The target is ammonia monooxygenase from Gammaproteobacteria, or possibly one domain of it.

Target sequence: MAKVEKLRGNSIKHETFIVECPGCKTLHQIWTTGPVKWSFNGDYERPTFSPSLFVNPDGSNPTVPKCHSFIRNGIWEFLSDCTHELAGQKVPMIEVE

Starting nanobody, numbered sequentially along the chain: QVQLVESGGGLVRPGGSLRLSCAASGSVSDFVIVGWYRQAPGKQRELVARIILYDRIKYADSVKGRFTISRDNAKNAVYLQMNSLKPEDTAVYYCNAQDSDRNPGTYWGQGTQVTVSS

Modelled complex:
């Protein structure tokens, strides 16, 4: 299994990739087309997405951690404003299963 | 706003069965990722089962062959059939769903208690 997977299906409105977040312990979706989009280096084993990812940035969803990160060369770079246990840490990406 | 509500938890003896249900309220497009997680006292929340879109299912190794996840897209509902239950399955079970339209498009339910004991 690769570090990132491209979703395919009729319900997908934008080109979408999924990654396994070890901090949130859930999948995150990253869009590479559409009005809000990220660039992807095309490397499924050492992904880079730009710019940063920011899940639940204003804390408005109380069931979801705030998760602010970069994904560079297959490494999660979690910023210190994350509200999960990996805040401020760099950890290798894990495979999407 | 979307809310997920779990039901079907309870007390059951080892070897028994339960069926958990998760109903979504509110107006959303189809969920692209749905799943069940569980958390036992003193442990971290762990994935039990998930469906990506309609055809990619992952089960935790500890539940393979005993649990079956399914979904009903017309009702935006998710189910977990739990057979051959063991005391180590005791936990609060949480429904999780993600739509494709929003960030954060992730929703969790409040949880339903499953207790497996003599």

All structures and outcomes described here are computed from predictions of the interface, and none is measured.

The first mutant, N103Q, performs about as well in silico as the starting design. Asn103, in the binder's CDR3 loop, only grazes target Trp31, and the longer glutamine does the same. Binder Trp108 gains packing against target Val64 without evident benefit, and the change is not kept.

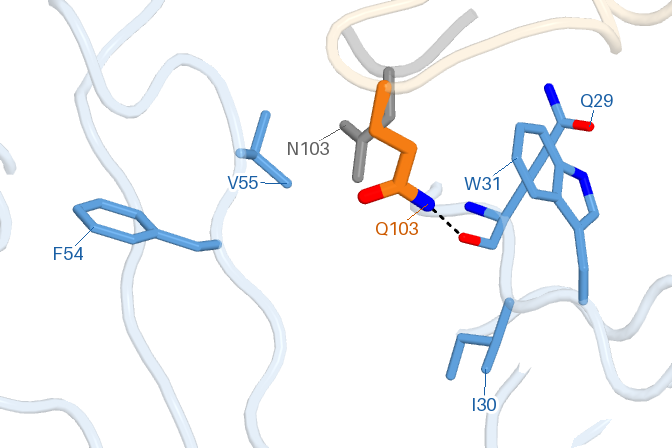
N103Q is shown near target Gln29, Trp31 and Phe54, with the old side chain in gray, the new one in orange and target residues in blue. Here and below, any dashes link polar atoms that lie close in one sampled model; a bond that most other predictions lack is treated as absent in the text.

With I52T/D99G, the modelled interaction gets far weaker. In the starting design, Ile52 of CDR2 rests against target Leu27, and the backbone of Asp99 in CDR3 hydrogen-bonds to target Gln29. The mutant cannot be placed reliably on the target. Threonine offers less hydrophobic surface and glycine may loosen the loop, but either change or both could be responsible.

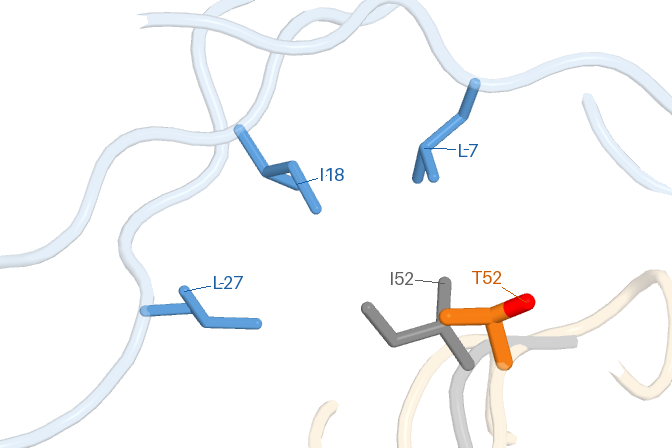
I52T is shown with target Leu7, Ile18 and Leu27.

P104H leaves the modelled interaction essentially unchanged. Pro104 in CDR3 has no consistent partner in the starting design, and histidine only brushes target Asn56, Ser60 and Asn61. Such glancing contact appears to add little, and proline stays.

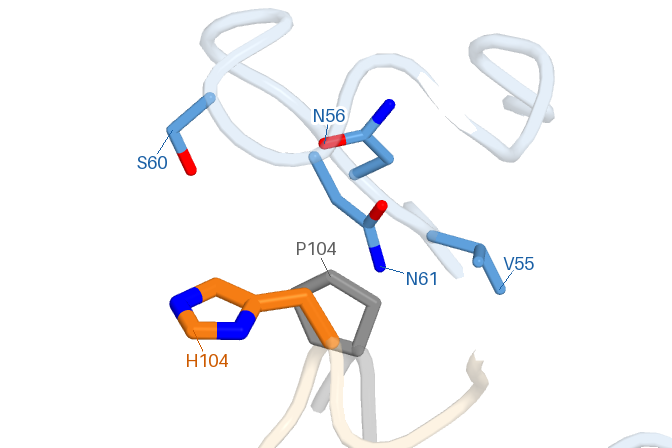
P104H is shown with target Val55, Asn56, Ser60 and Asn61.

The I33A/P104Q mutant is level with the starting design in silico. In CDR1, alanine gives up most of the packing that Ile33 makes against target Leu27. Binder Gln104 lies against target Trp38 and Val55 and hydrogen-bonds to the backbone of target Phe54. Elsewhere, binder Asn96 and Gln98 gain hydrogen bonds to target Thr26, and Gln98 packs against target Leu27 while losing its bond to target Gln29. Gains and losses may cancel, and neither change is kept.

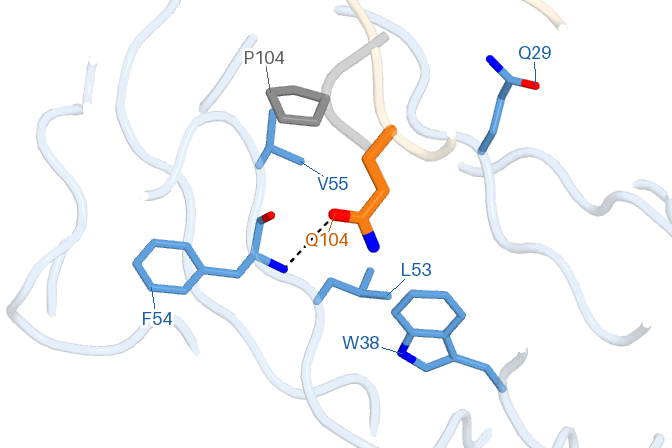
P104Q is shown with target Trp38, Phe54 and Val55, with the old binder overlaid on the new pose.

R50E underperforms the starting design in silico by a wide margin. Arg50 in CDR2 forms a salt bridge with target Glu20 and lies against target Leu27, whereas the mutant has no dependable predicted placement. Glutamate would put a negative charge beside Glu20, probably turning attraction into repulsion.

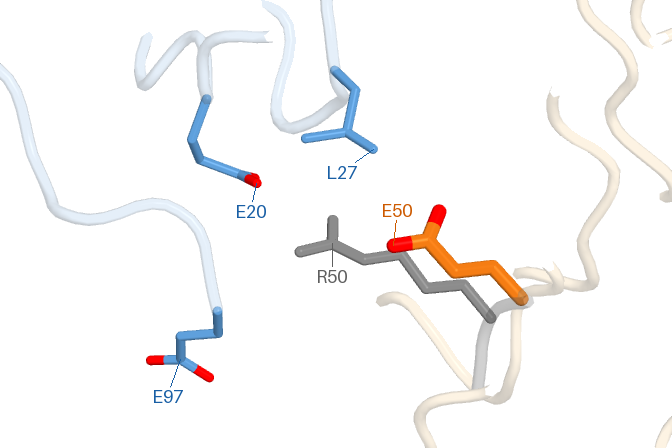
R50E is shown with target Glu20, Leu27 and Glu97.

L53I makes no appreciable difference in silico. Leucine and isoleucine at this CDR2 position both pack against target Ile12, which suggests that the contact tolerates either branching pattern. The starting design remains the best so far.

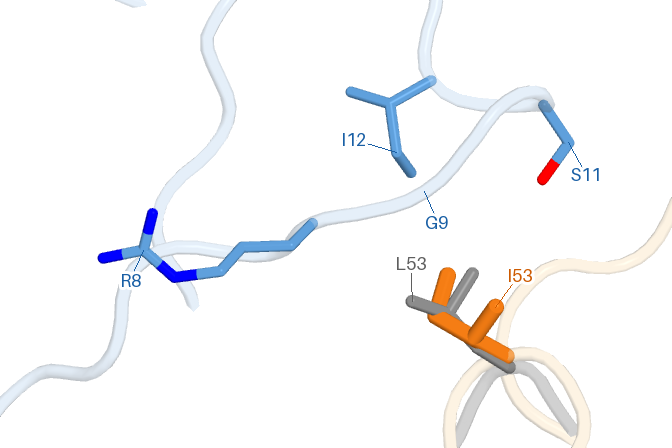
L53I is shown with target Arg8, Ser11 and Ile12.

For R50F/T106H, the modelled interaction is much weaker, and no reliable complex emerges. Phenylalanine cannot reproduce the salt bridge from binder Arg50 to target Glu20. Histidine replaces Thr106 of CDR3, which packs against target Val64 and hydrogen-bonds through its backbone to target Asn61. Loss of the arginine is a plausible cause, given R50E, but the two changes are not separated.

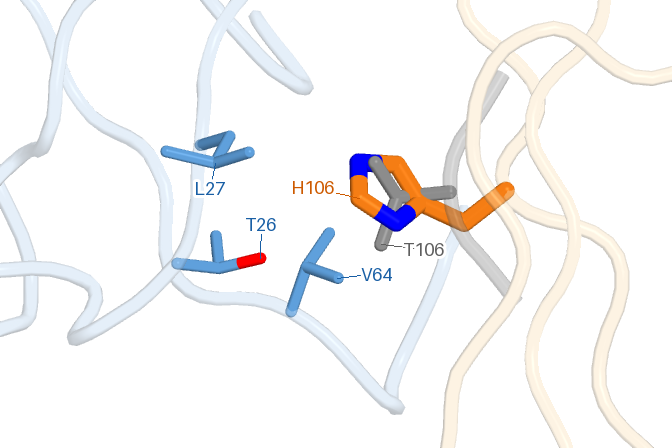
T106H is shown with target Thr26, Leu27 and Val64.

N103G outperforms the starting design in silico and becomes the best design so far. Binder Gly103 only skims target Trp31, as asparagine does, so direct contacts do not explain the gain. Since glutamine here is neutral, one possibility is that removing the side chain lets CDR3 adopt a backbone shape less accessible to either amide residue.

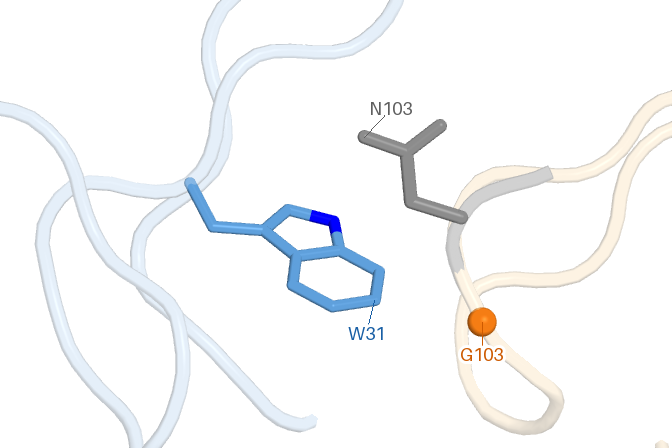
N103G is shown with target Trp31, with the old binder overlaid on the new pose.

On the N103G background, R56H weakens the modelled interaction. Arg56 in CDR2 forms a salt bridge with target Glu5 and hydrogen-bonds to the backbone of target Val96 and Glu97. Histidine, shorter and mostly uncharged, scarcely reaches Glu5. New packing of binder Val32 against target Gln29, and of binder Ile52 against target Leu7, apparently fails to compensate.

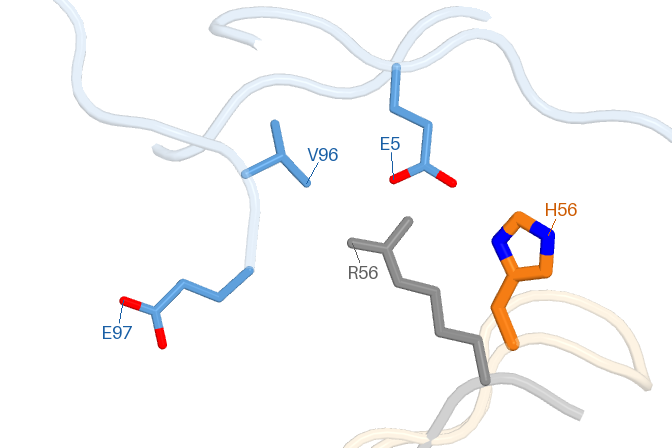
R56H is shown with target Glu5, Val96 and Glu97.

The V32K/R56Y mutant falls far behind the best design so far in silico, and its position on the target is uncertain. Lysine introduces a charge where Val32 of CDR1 meets the hydrophobic target Ile12. Tyrosine removes the charge that pairs binder Arg56 with target Glu5. Both changes could be unfavorable, and their shares are unknown.

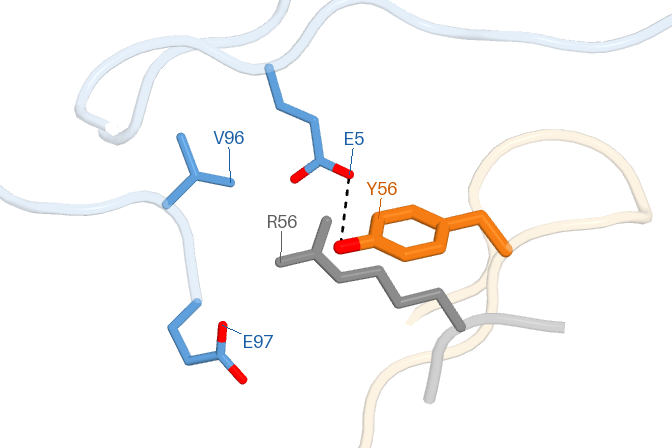
R56Y is shown with target Glu5, Val96 and Glu97.

R56N underperforms in silico. Binder Asn56 hydrogen-bonds to target Glu5, but the salt bridge and the bonds to the backbone of target Val96 and Glu97 are gone. Binder Ile52 again gains packing against target Leu7. Together with R56H, this suggests that polarity alone is insufficient and that the site favors the charge and reach of arginine.

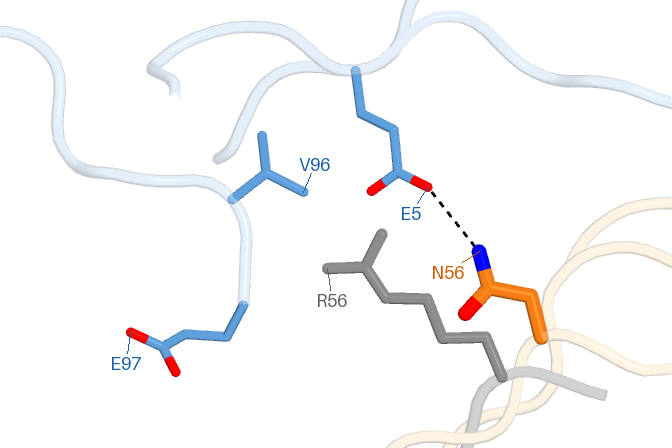
R56N is shown with target Glu5, Val96 and Glu97.

With R50Y/P104L, the modelled interaction weakens sharply, and the prediction settles on no trustworthy arrangement. Before the changes, binder Arg50 pairs with target Glu20 and packs against target Leu27, while binder Pro104 lightly touches target Trp31. Every mutant lacking Arg50 fares similarly, which points to the lost salt bridge, although a cost from P104L cannot be excluded.

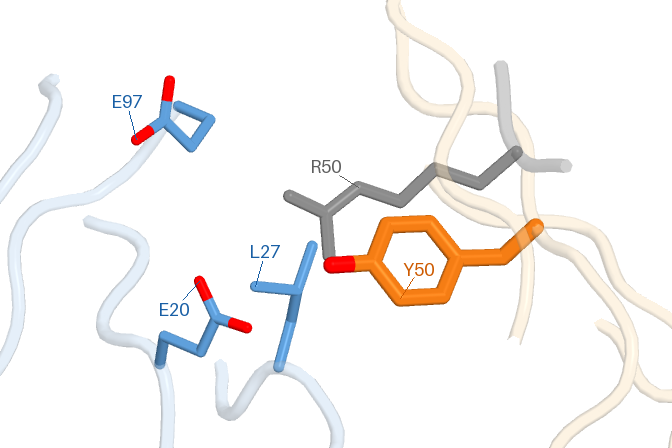
R50Y is shown with target Glu20, Leu27 and Glu97.

D99N roughly matches the best design so far in silico. Binder residue 99 hydrogen-bonds to target Gln29 through its backbone, and asparagine preserves that bond. The negative charge therefore seems dispensable, but the change is not carried forward.

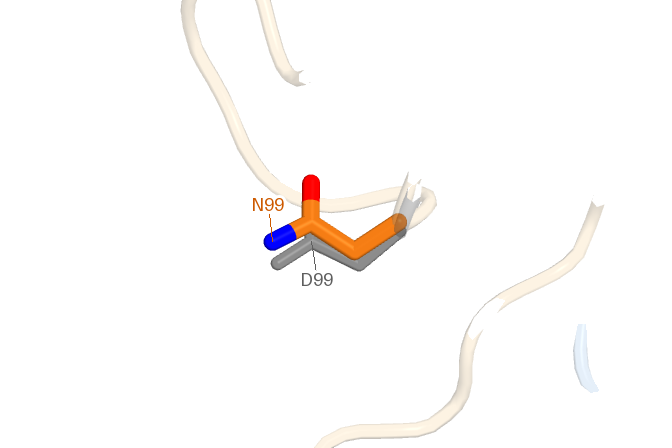
D99N is shown, with no target residue near enough to be drawn.

Q98N makes the modelled interaction far stronger and joins N103G in the best design so far. Gln98 in CDR3 hydrogen-bonds to target Gln29 and to the backbone of target Leu27. Asparagine, one methylene shorter, packs against Gln29 instead. New packing also appears elsewhere: binder Asp30 meets target Ser11, binder Val32 meets target Leu7, and Tyr94 of the binder framework meets target Thr63. The shorter side chain may let the nanobody settle more closely across the interface, outweighing the lost hydrogen bonds.

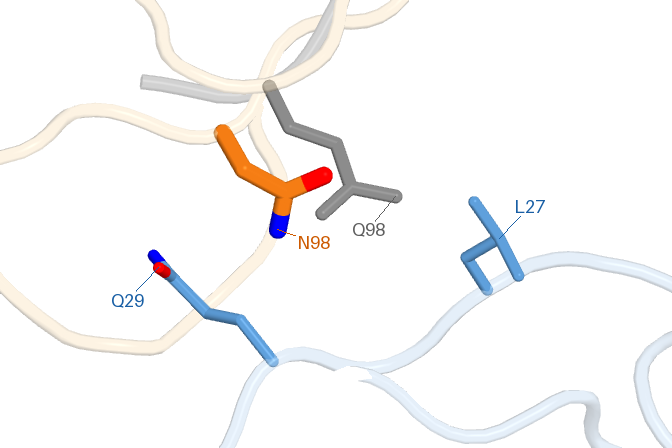
Q98N is shown with target Leu27 and Gln29.

Added to Q98N/N103G, P104V underperforms heavily in silico. In this background, binder Pro104 packs against target Trp31, Val36 and Trp38, and its backbone hydrogen-bonds to target Gln29. Valine keeps only Trp38 of these partners and adds target Leu53. Binder Asp30 and Val32 lose their packing against target Ser11 and Leu7, and binder Asp101 loses a hydrogen bond to target His14. The proline ring probably both fits the aromatic patch and holds the loop in shape. The earlier tolerance of histidine and glutamine is consistent with this, since Pro104 is not engaged in the starting design.

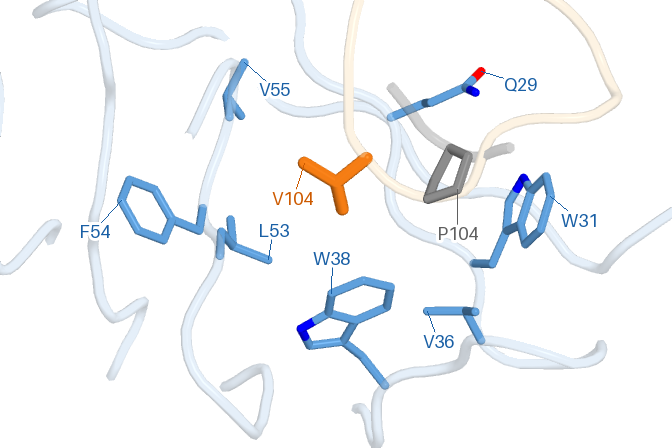
P104V is shown with target Gln29, Trp31, Val36, Trp38 and Leu53.

R102K/G105D outperforms the best design so far in silico, and both CDR3 changes are carried forward. Binder Lys102, like the arginine it replaces, only grazes target Trp31. Binder Gly105 has marginal contact with target Gln29, and aspartate has no stable partner on the target. The contacts do not account for the gain, and neither change can be credited alone.

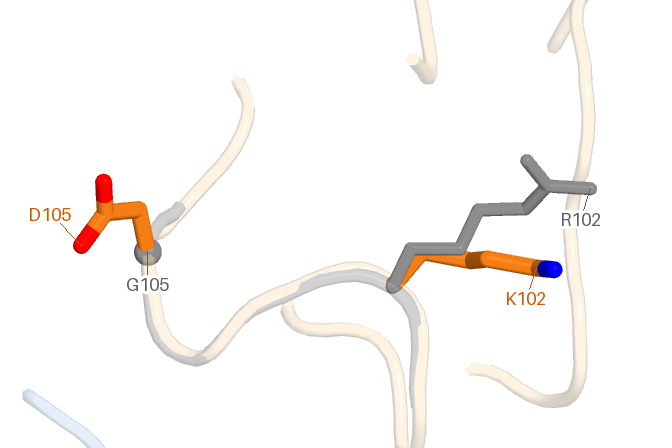
R102K and G105D are shown, with no target residue near enough to be drawn.

The I33D/T106R mutant has a much weaker modelled interaction than the best design so far. Binder Asp33 still lies against target Leu27, but puts a charge where isoleucine offers a hydrophobic surface. Binder Thr106 now only skims Leu27, and the larger arginine packs against target Thr26. The hydrogen bonds from binder Asn96 to Thr26 and from binder Arg56 to the backbone of target Glu97 disappear, as does the packing of binder Tyr94 against target Thr63. A partly buried charge, crowding near Thr26, or both could explain the result.

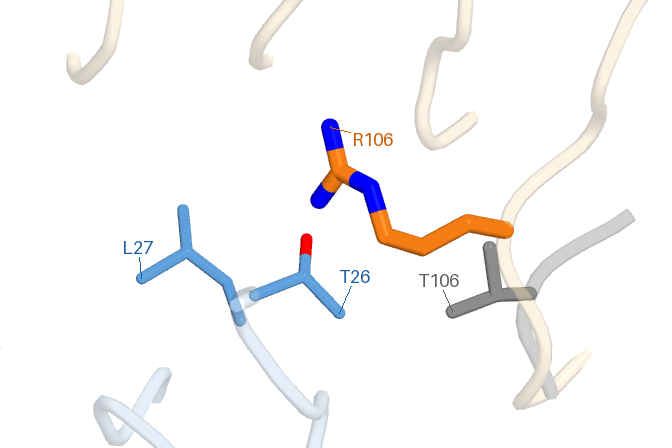
T106R is shown with target Thr26 and Leu27.

S29D has little effect in silico and is not kept. Ser29 in CDR1 hardly contacts target Lys13, whereas aspartate forms a salt bridge with it. The bridge may add little because water competes for the charges, or because binder Asp101 already pairs with that lysine.

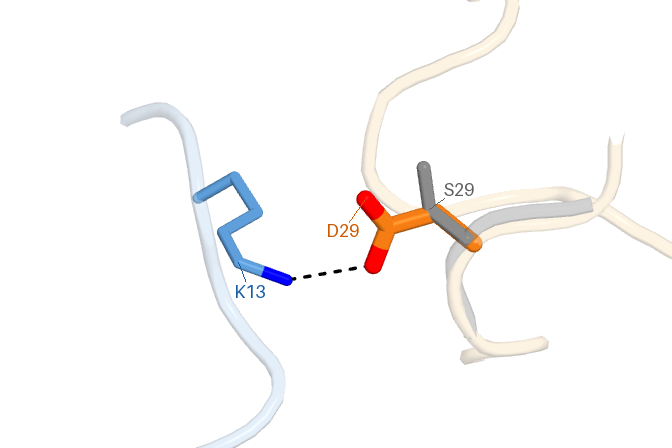
S29D is shown with target Lys13.

The best design overall is Q98N/R102K/N103G/G105D, with all its changes in CDR3. It far outperforms the starting nanobody in silico, and its interface is predicted with confidence.

Final sequence: QVQLVESGGGLVRPGGSLRLSCAASGSVSDFVIVGWYRQAPGKQRELVARIILYDRIKYADSVKGRFTISRDNAKNAVYLQMNSLKPEDTAVYYCNANDSDKGPDTYWGQGTQVTVSS

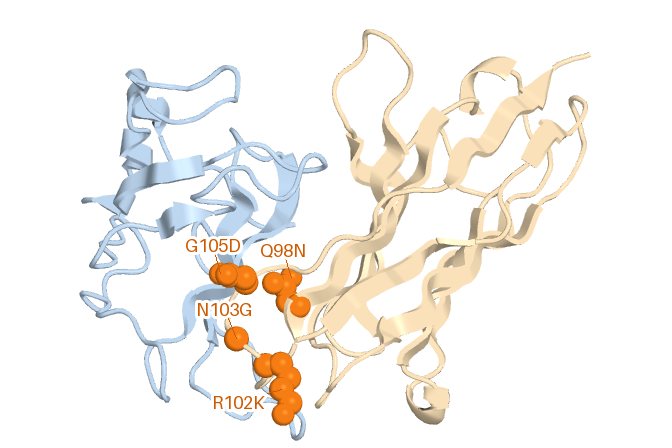
The final complex is shown with the target in pale blue, the binder in pale orange and the side chains that differ from the start as orange spheres.

Against this target, the predictions favor long, positively charged side chains in CDR2: binder Arg50, Arg56 and Lys58 pair with target Glu20, Glu5 and Glu97, respectively. Every mutant that replaces either arginine underperforms in silico, while Lys58 is untested. Beside these charges, the modelled interface is hydrophobic, with binder Ile33 and Ile52 against target Leu27 and binder Val32 against target Leu7. The binder framework also takes part, with Tyr37, Tyr94 and Trp108 covering target Thr26, Thr63 and Val64.

In CDR3, the predictions favor the compact Asn98 against target Gln29, glycine at 103, and the Lys102/Asp105 pair, though contacts explain neither the glycine nor the pair. With Asn98 and Gly103 in place, they also favor proline at 104 against target Trp31, Val36 and Trp38. They show no reward for an added salt bridge from binder position 29 or for the conservative changes at 53 and 99. The changes to avoid, on this computed evidence, are removing the CDR2 arginines and replacing the engaged proline. Less certainly, because the evidence comes from double mutants, charged or polar side chains are disfavored at the binder's hydrophobic positions 32, 33 and 52.